# Changes to an antibody Fv modelled against a Haloferacaceae Tat pathway signal sequence protein

The target is a Haloferacaceae protein annotated as a Tat (twin-arginine translocation) pathway signal sequence, possibly shown as a single domain.

Target: MNRRRFLAALPLGFATGCLGASPFAPNPHPKRVFVAQVDPLPEEFEFRIDAEVRTETVTDDHPATLVLTATNGGDARPVSVATGKCSPFNRSRGRSDGGGLWLYRAGAEPGERPRNRWTRGGDGVRTHPAYGCAMREWAAGETRTYEYGVWDDERTDGYYEPGWYRWRLPVRVGTGEDEREAAWFLKLRVVDAE

Starting Fv: VH: EVQLVESGGGLVQPGGSLRLSCAASGFDFIFYDTHWVRQAPGKGLEWVASISGSNFDTSYADSVKGRFTISADTSKNTAYLQMNSLRAEDTAVYYCARKHIFKGVTNKNKNRFYWGQGTLVTVSS VL: DIQMTQSPSSLSASVGDRVTITCRASQSIDNELAWYQQKPGKAPKLLIYSASTLASGVPSRFSGSRSGTDFTLTISSLQPEDFATYYCQQDYDLPWTFGQGTKVEIK

Modelled complex:
Amino acid sequence: MNRRRFLAALPLGFATGCLGASPFAPNPHPKRVFVAQVDPLPEEFEFRIDAEVRTETVTDDHPATLVLTATNGGDARPVSVATGKCSPFNRSRGRSDGGGLWLYRAGAEPGERPRNRWTRGGDGVRTHPAYGCAMREWAAGETRTYEYGVWDDERTDGYYEPGWYRWRLPVRVGTGEDEREAAWFLKLRVVDAE
Amino acid sequence: EVQLVESGGGLVQPGGSLRLSCAASGFDFIFYDTHWVRQAPGKGLEWVASISGSNFDTSYADSVKGRFTISADTSKNTAYLQMNSLRAEDTAVYYCARKHIFKGVTNKNKNRFYWGQGTLVTVSS
Amino acid sequence: DIQMTQSPSSLSASVGDRVTITCRASQSIDNELAWYQQKPGKAPKLLIYSASTLASGVPSRFSGSRSGTDFTLTISSLQPEDFATYYCQQDYDLPWTFGQGTKVEIK
């Protein structure tokens, strides 16, 4: 399905000059994605989210993989980390600030991949949640892990354009007079790989 | 003291433009999605547009796509609705609403939704 | 789009009456339904959100309930200030959609 790997049979008058469909065209060369910055929640929240890019390279065979590990370092209490299904960056909130990348939970099927790119095919509106995430009790010391594919944003020109990409994650801990809300921040860097 | 104040309404001719503002106080912008909802005279309520506080992702009703643009300035805690190519059917009171992004009741003094007072837009020759 | 079918479109009632207004969603919306009261020339006032949660400052004579995709606003004993138009709203998905309204009038 990769039209860029299409070699014209040796008659050079064919698609040999078409970079998108020719096997002589450079493949979209691999990209590397890595964590550039994490701004943690305030210390008094006693709630930590660690970020790791487990698979840094983007290739024809796989996207980069981001893993978030959330830990309740406080007493047992209700916590909300997302607005949809109880996971960070679900639905439209998985789009980077201002666009460019999407975070898709492991096991999600965002759609067809045109030309074997990690770019969702078709038109999709992801700005509305299917339903809110109810407050959930987190035990003292409880840890949860969330895995994502890091995909290119179909609404933005280019393909994993080198640069910086930011996400903000609102988090609520506690209830009533003890309720606190803050934002966790993640910055990823994309570069061209050799 | 949570407060939303719309402004910028007025009389404009068809094909004209107008920019509405929704200034907020008592909110931290990131924890709310901001919506515009309109009500034509004697009619019900119609959702127009929204912007996410966390990543500025936007959505529009089909009736306004391509003509209206929602935006925000977080330093001013203000959202805007730029309305271009206005039509008579756009005549309405425009309300700014904010929806708290977290589900569930946790504090008696908080609501899921907050609404401003509205600003009137009249599109007439 | 999720359609909200609200009934009745109007009703007449006396002070002290129990009033029931219903709203049906065209698909599952979980509990993501709000009720509003609106008086002429005023913004909608939030009464109920999340199907049954009473908004801050709203009198306890207002209550909301859900059965599947059917939602009900009840006013247990109508007061003079309750004569208004009422709207349901789903906030499960965009676009937000509203019922057409129920005008509650004095008999």
């Amino acid at each position: 399905m990769n039209r860029r790997r299409f070699l014209a049979a040796l008659p050079l008058g064919f698609a040999t000059g078409c970079l998108g469909a020719s096997p002589f065209a450079p493949n979209p060369h691999p990209k590397r994605v890595f964590v550039a910055q994490v701004d943690p929640l305030p210390e008094e929240f006693e709630f930590r989210i660690d970020a790791e890019v487990r698979t840094e390279t983007v290739t024809d065979d796989h996207p980069a993989t981001l893993v978030l590990t959330a830990t309740n370092g406080g007493d047992a209490r209700p916590v909300s980390v997302a607005t949809g299904k109880c996971s960070p960056f679900n639905r439209s909130r998985g789009r980077s600030d201002g666009g460019g990348l999407w975070l898709y939970r492991a096991g999600a099927e965002p759609g067809e991949r045109p030309r074997n790119r990690w770019t969702r095919g078709g038109d999709g509106v992801r700005t509305h949640p299917a339903y809110g995430c109810a407050m959930r009790e987190w035990a003292a010391g409880e840890t949860r892990t969330y895995e994502y594919g890091v995909w290119d944003d179909e609404r933005t020109d280019g393909y994993y354009e080198p640069g910086w990409y930011r996400w903000r994650l609102p988090v609520r801990v506690g209830t009533g007079e003890d309720e606190r809300e803050a934002a966790w921040f993640l910055k990823l860097r994309v570069v061209d790989a050799e | 003291e949570v407060q939303l104040v719309e402004s910028g309404g007025g009389l404009v001719q068809p094909g004209g433009s107008l920019r509405l503002s929704c200034a907020a106080s008592g909110f931290d912008f990131i924890f709310y999605d901001t919506h515009w909802v309109r009500q034509a005279p004697g009619k019900g309520l119609e959702w127009v547009a929204s912007i996410s506080g966390s990543n500025f992702d936007t959505s529009y009703a089909d009736s306004v796509k391509g003509r209206f643009t929602i935006s925000a300035d977080t330093s001013k805690n203000t959202a805007y609705l730029q309305m271009n190519s206005l039509r008579a059917e756009d005549t309405a009171v425009y309300y700014c609403a904010r929806k708290h992004i977290f589900k569930g009741v946790t504090n008696k003094n908080k609501n899921r939704f907050y609404w401003g007072q509205g600003t009137l837009v009249t599109v007439s020759s | 789009d999720i359609q909200m079918t609200q009934s009745p479109s109007s009703l007449s009632a006396s002070v002290g009456d129990r009033v029931t207004i219903t709203c049906r969603a065209s698909q599952s919306i979980d509990n993501e339904l709000a009720w509003y009261q609106q008086k002429p020339g005023k913004a909608p006032k939030l009464l109920i959100y999340s199907a049954s949660t009473l908004a801050s400052g709203v009198p306890s004579r207002f209550s909301g309930s859900r059965s599947g995709t059917d939602f009900t606003l009840t006013i247990s004993s109508l007061q003079p200030e309750d004569f208004a138009t009422y709207y349901c709203q789903q906030d499960y998905d965009l676009p937000w959609t509203f019922g057409q309204g129920t005008k509650v009038e004095i008999k």

Every structure here, and every gain, loss or tie in binding, is computed rather than measured. Numbering runs sequentially along each chain.

The starting design sits mainly on its heavy chain. Heavy I30, F31, S54, I101 and F102 surround target P170, while heavy D33 and D57 form salt bridges with target arginines. Light CDR3 rests against target H128 and Y131. Each mutant is built on and compared with the template, the best design so far.

## Heavy F31L + G53P + D57F

Heavy F31 contacts target P170, E181 and A182, heavy G53 grazes target R168, and heavy D57 pairs with target R95 and R155. The prediction is a far worse binder. No reliable pose emerges, and the three changes cannot be separated.

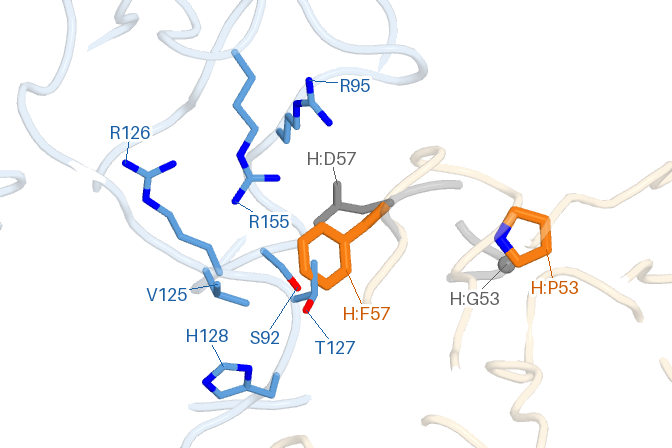
Heavy D57F and G53P laid onto the earlier pose near target R95, T127 and R155, with old side chains gray, new ones orange and target residues blue. These views use one predicted model apiece and draw its polar contacts as dashes; some don't hold up in repeat predictions, and the text doesn't count them.

## Heavy G53A + D57E + F102N

Besides heavy G53 and D57, this mutant changes heavy F102, which lies against target S80, P170, V171, R172 and E181. Its predicted affinity is sharply lower. The complex cannot be modelled confidently; losing the aromatic ring is one possible cause.

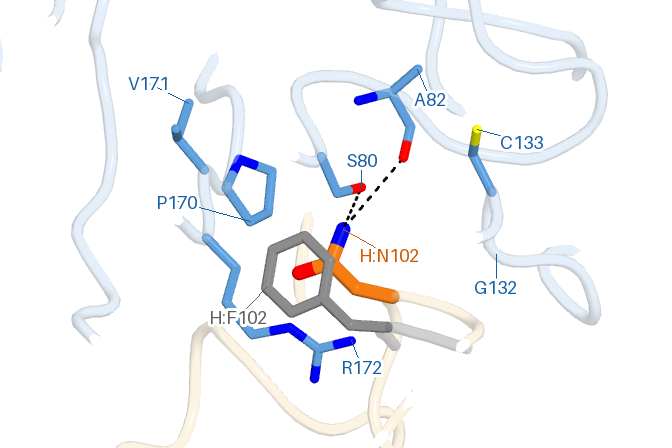
Heavy F102N with target S80, P170, V171 and R172.

## Heavy F102M

Here the heavy F102 ring over target P170 is replaced alone. Computed affinity turns out lower. Methionine keeps target P170, V171 and R172 but loses S80 and E181, suggesting that a flexible chain fills this site less well than a flat ring.

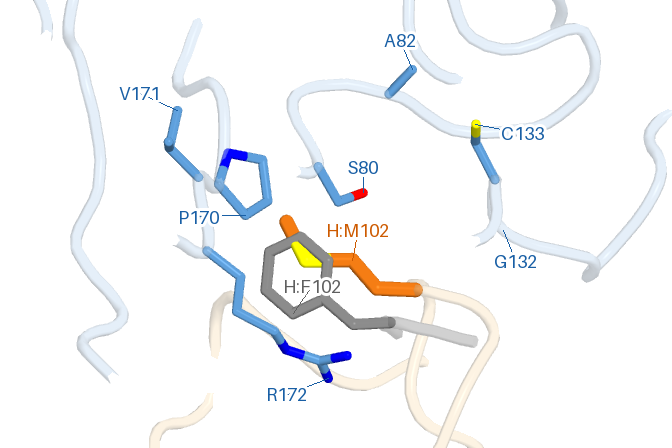
Heavy F102M with target S80, P170, V171 and R172.

## Heavy K103N

Heavy K103 touches target G132 and C133, and its backbone hydrogen-bonds to target R172. The modelled verdict is a roughly equivalent binder, and the template stays. Asparagine keeps these contacts, so the positive charge seems dispensable.

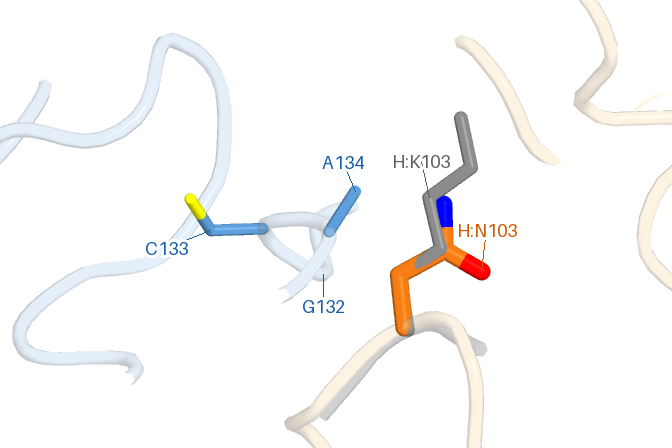
Heavy K103N with target G132, C133 and A134.

## Heavy F102Y

This change adds a hydroxyl to the heavy F102 ring, which spans target S80 and P170–R172. The mutant is probably a stronger binder, and it becomes the template. Tyrosine lies along target S80–T83 and hydrogen-bonds to the backbone of target P170, plausibly adding a polar anchor to the aromatic packing.

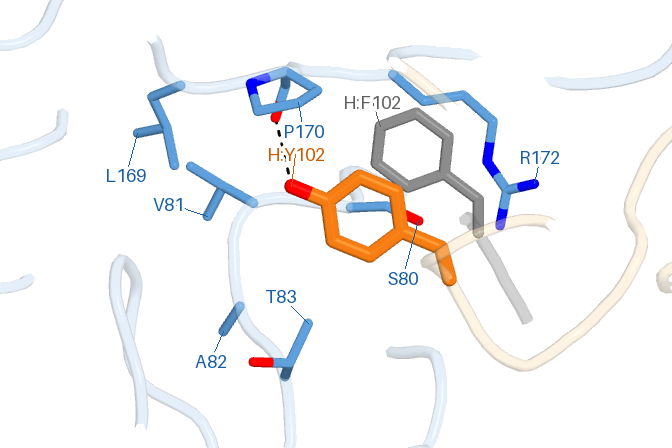
Heavy F102Y with target S80–T83 and P170.

## Heavy S54F

Heavy S54 touches target P170 and makes a backbone hydrogen bond to target R168. With S54F, the Fv is expected to bind much less tightly. No dependable pose remains, perhaps because a phenyl ring cannot fit where the loop approaches so closely.

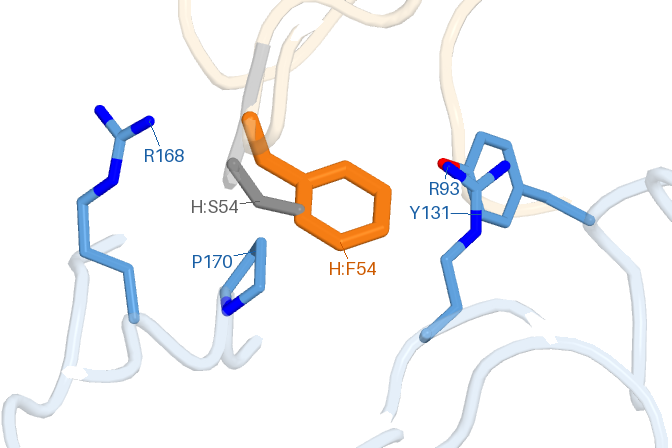
Heavy S54F with target R93, R168 and P170.

## Heavy S54F + K103Q + light E32D

Heavy S54 sits by target R168 and P170, heavy K103 contacts target G132, and light E32 brushes target Y131 and G132. The model gives a far worse binder. The pose is unresolved, which S54F alone could explain, so little is learned about the other changes.

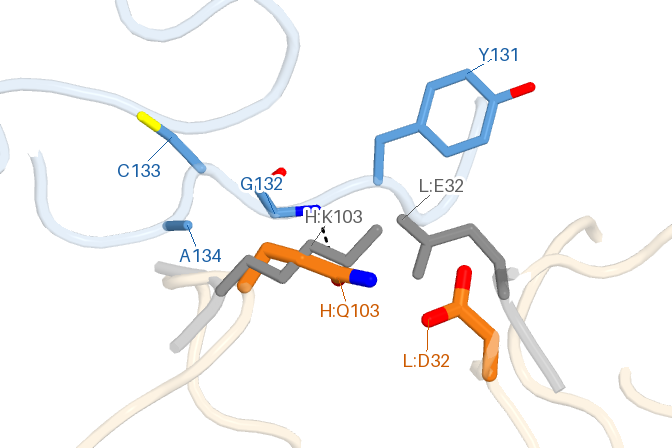
Heavy K103Q and light E32D with target Y131–A134.

## Heavy G53A + T106H + R112K

Heavy G53 lies near target R168, and heavy R112 has no lasting target contact. Heavy T106 touches target M135 and T175 and hydrogen-bonds to G176 and E179. The combination is predicted to be strongly affinity-lowering. Without a trustworthy pose, crowding at heavy 53 or 106 is only a guess.

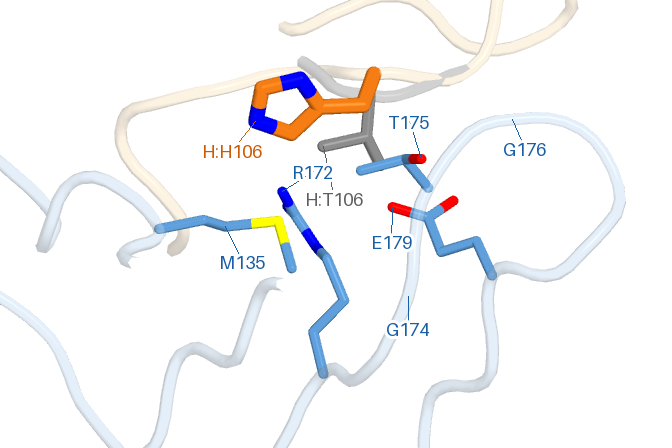
Heavy T106H with target M135, T175, G176 and E179.

## Heavy G53Q + S59T + I101D

Heavy G53 skims target R168, heavy S59 has no persistent contact in this template, and heavy I101 rests on target R93 and P170. Modelled affinity turns out far lower. No convincing pose is found. Placing a charge against the proline ring may be costly, though that change is not isolated.

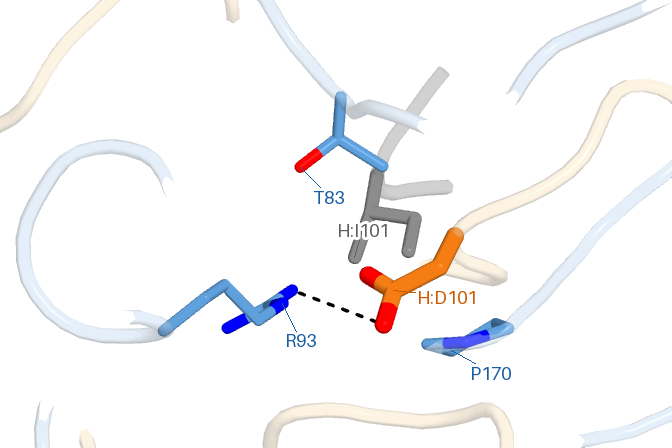
Heavy I101D with target T83, R93 and P170.

## Heavy H100E

Heavy H100 hydrogen-bonds to target E181. The computed verdict is a severely impaired binder. The pose becomes uncertain, plausibly because the new carboxylate repels that of target E181.

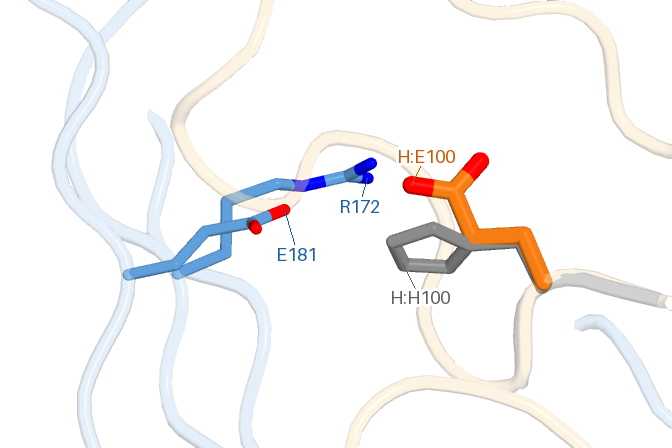
Heavy H100E laid onto the earlier pose, with target R172 and E181.

## Heavy D57Y

Heavy D57 forms salt bridges with target R95 and R155. Carrying D57Y, the Fv is probably a stronger binder, and it becomes the template. Tyrosine nestles among target S92, R95, W102 and R155 and hydrogen-bonds to R155. Broad contact with the arginines and tryptophan apparently outweighs the lost charge pairing. The earlier D57F came with other changes, so it does not test the hydroxyl.

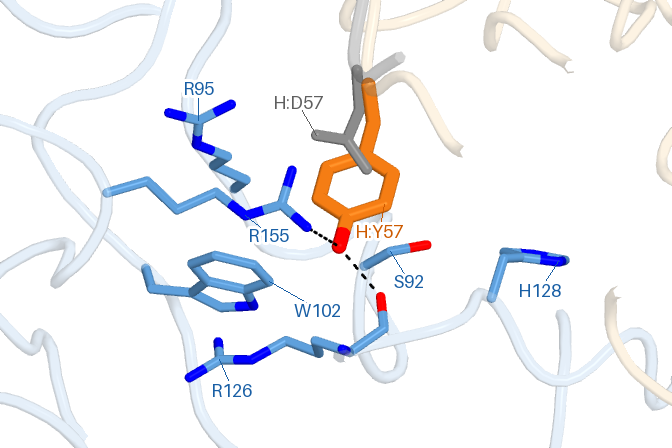
Heavy D57Y with target S92, R95, W102 and R155.

## Heavy F31R + G53V + Y102L

Heavy F31 and Y102 flank target P170, the tyrosine bonding to its backbone, while heavy G53 borders target R168. The mutant is expected to bind much less tightly. It has no reliable pose. Removing both rings and enlarging the glycine could each contribute.

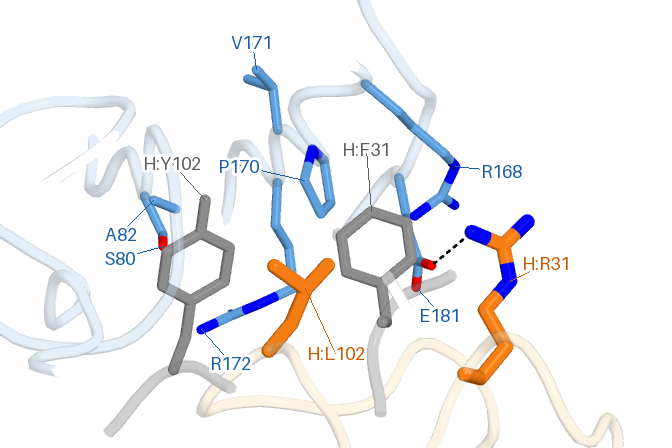
Heavy Y102L and F31R with target P170, V171, R172 and E181.

## Light P95R

Light P95 makes no regular contact with the target. The prediction is a far worse binder. Arginine makes none either, but the pose shifts: heavy H100 loses target E181, and heavy K103 loses target G132 and C133. The effect appears indirect, possibly through the shape of light CDR3.

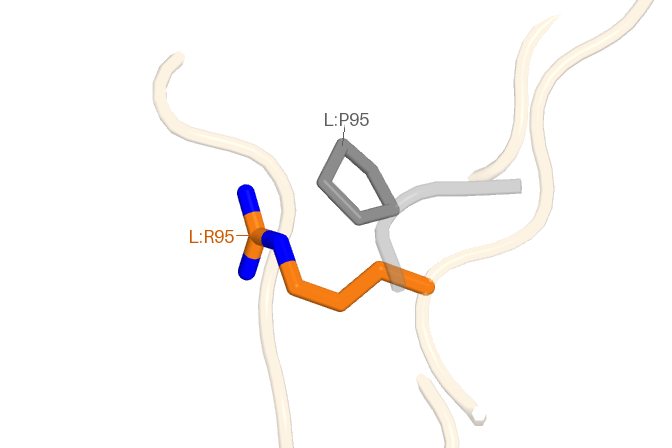
Light P95R, with the old binder laid onto the new pose and no target residue close enough to draw.

## Heavy I30V + G53A + K103E

Heavy I30 contacts target R168 and P170, heavy G53 grazes target R168, and heavy K103 meets target G132, C133 and R172. This mutant is computed to be strongly affinity-lowering. Valine scarcely reaches its partners, alanine adds nothing, and glutamate keeps only target G132. Heavy H100 and T106 also lose hydrogen bonds, suggesting a loosening that no single change can be blamed for.

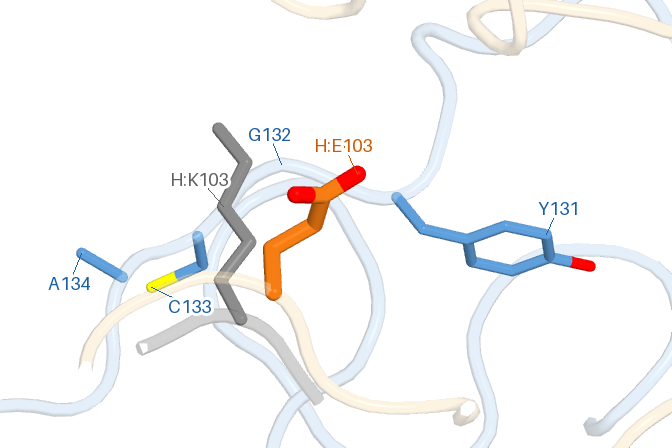
Heavy K103E with target Y131–A134.

## Heavy D28N + R112P + light P95R

Heavy D28 and light P95 have no stable target contacts, and heavy R112 only brushes target G132. Predicted affinity turns out higher, and this mutant becomes the template. Heavy N28 hydrogen-bonds to target E181, replacing an acid that may have repelled it. Heavy P112 is clear of the target, light R95 grazes target V125, and heavy N107 gains contact with target G176. No change can take sole credit, and the contacts do not explain why light P95R is tolerated here.

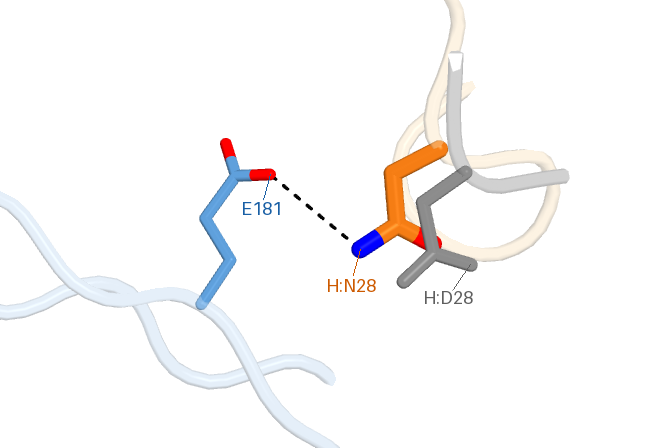
Heavy D28N with target E181.

## Heavy T106K

Heavy T106 sits against target R172, T175 and E179, hydrogen-bonding to the last. The modelled verdict is a severely impaired binder. Lysine only skims target T175 and forms no salt bridge with E179. The pose shifts and heavy K103 and N107 lose contacts, so the site probably suits a short side chain.

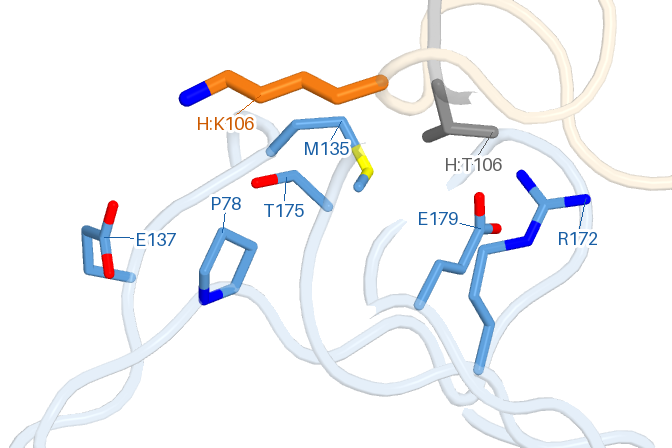
Heavy T106K with target R172, T175 and E179.

## Heavy Y57I + T106R + light E32S

Heavy Y57 and T106 hydrogen-bond to target R155 and E179 respectively, and light E32 just reaches target G132. The mutant is probably a weaker binder than the template. Isoleucine keeps the tyrosine's neighbours but not its hydrogen bond, while heavy R106 and light S32 hold no lasting contacts. Either lost bond may contribute.

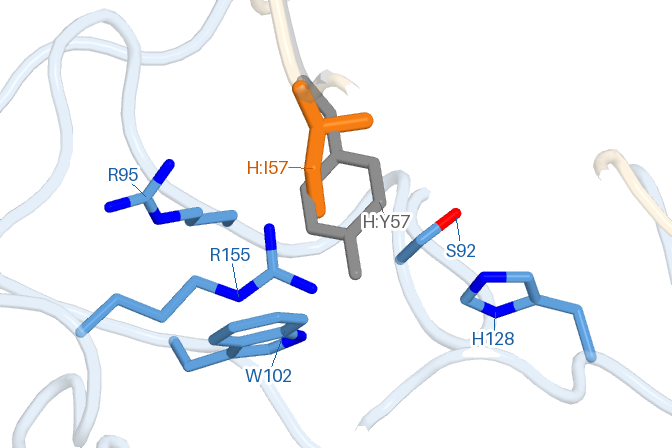
Heavy Y57I with target S92, R95, W102 and R155.

## The final design and what the target favors

The best design carries heavy D28N + D57Y + F102Y + R112P and light P95R. It has a confidently modelled interface and is predicted to bind far better than the start.

Final Fv: VH: EVQLVESGGGLVQPGGSLRLSCAASGFNFIFYDTHWVRQAPGKGLEWVASISGSNFYTSYADSVKGRFTISADTSKNTAYLQMNSLRAEDTAVYYCARKHIYKGVTNKNKNPFYWGQGTLVTVSS VL: DIQMTQSPSSLSASVGDRVTITCRASQSIDNELAWYQQKPGKAPKLLIYSASTLASGVPSRFSGSRSGTDFTLTISSLQPEDFATYYCQQDYDLRWTFGQGTKVEIK

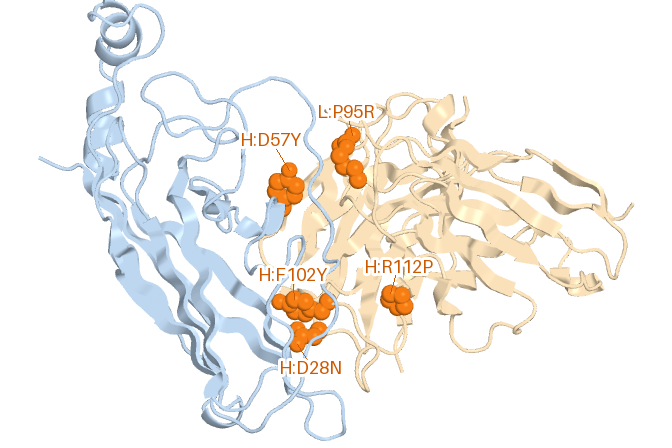
The whole final complex, with the target pale blue, the binder pale orange and side chains that differ from the start as orange spheres.

The predictions favor tyrosine at heavy 102, beside target P170 and S80–T83, and at heavy 57, among target R95, W102 and R155. Each combines ring packing with a hydrogen bond, and each is supported by a single change. Hydrophobic heavy I30, F31 and I101 complete the cover of target P170, and heavy D33 pairs with target R93, though none is tested alone.

Near target E179 and E181, the predictions favor neutral hydrogen-bonding side chains: threonine at heavy 106, histidine at heavy 100 and, less certainly, asparagine at heavy 28. Heavy 103 accepts lysine or asparagine.

They disfavor an acid at heavy 100, bulk at heavy 54, long basic side chains at heavy 106 and loss of the ring at heavy 102. Every mutant replacing heavy G53 fares far worse, although always with other changes. Light P95R is unfavorable alone and is supported only alongside heavy D28N + R112P.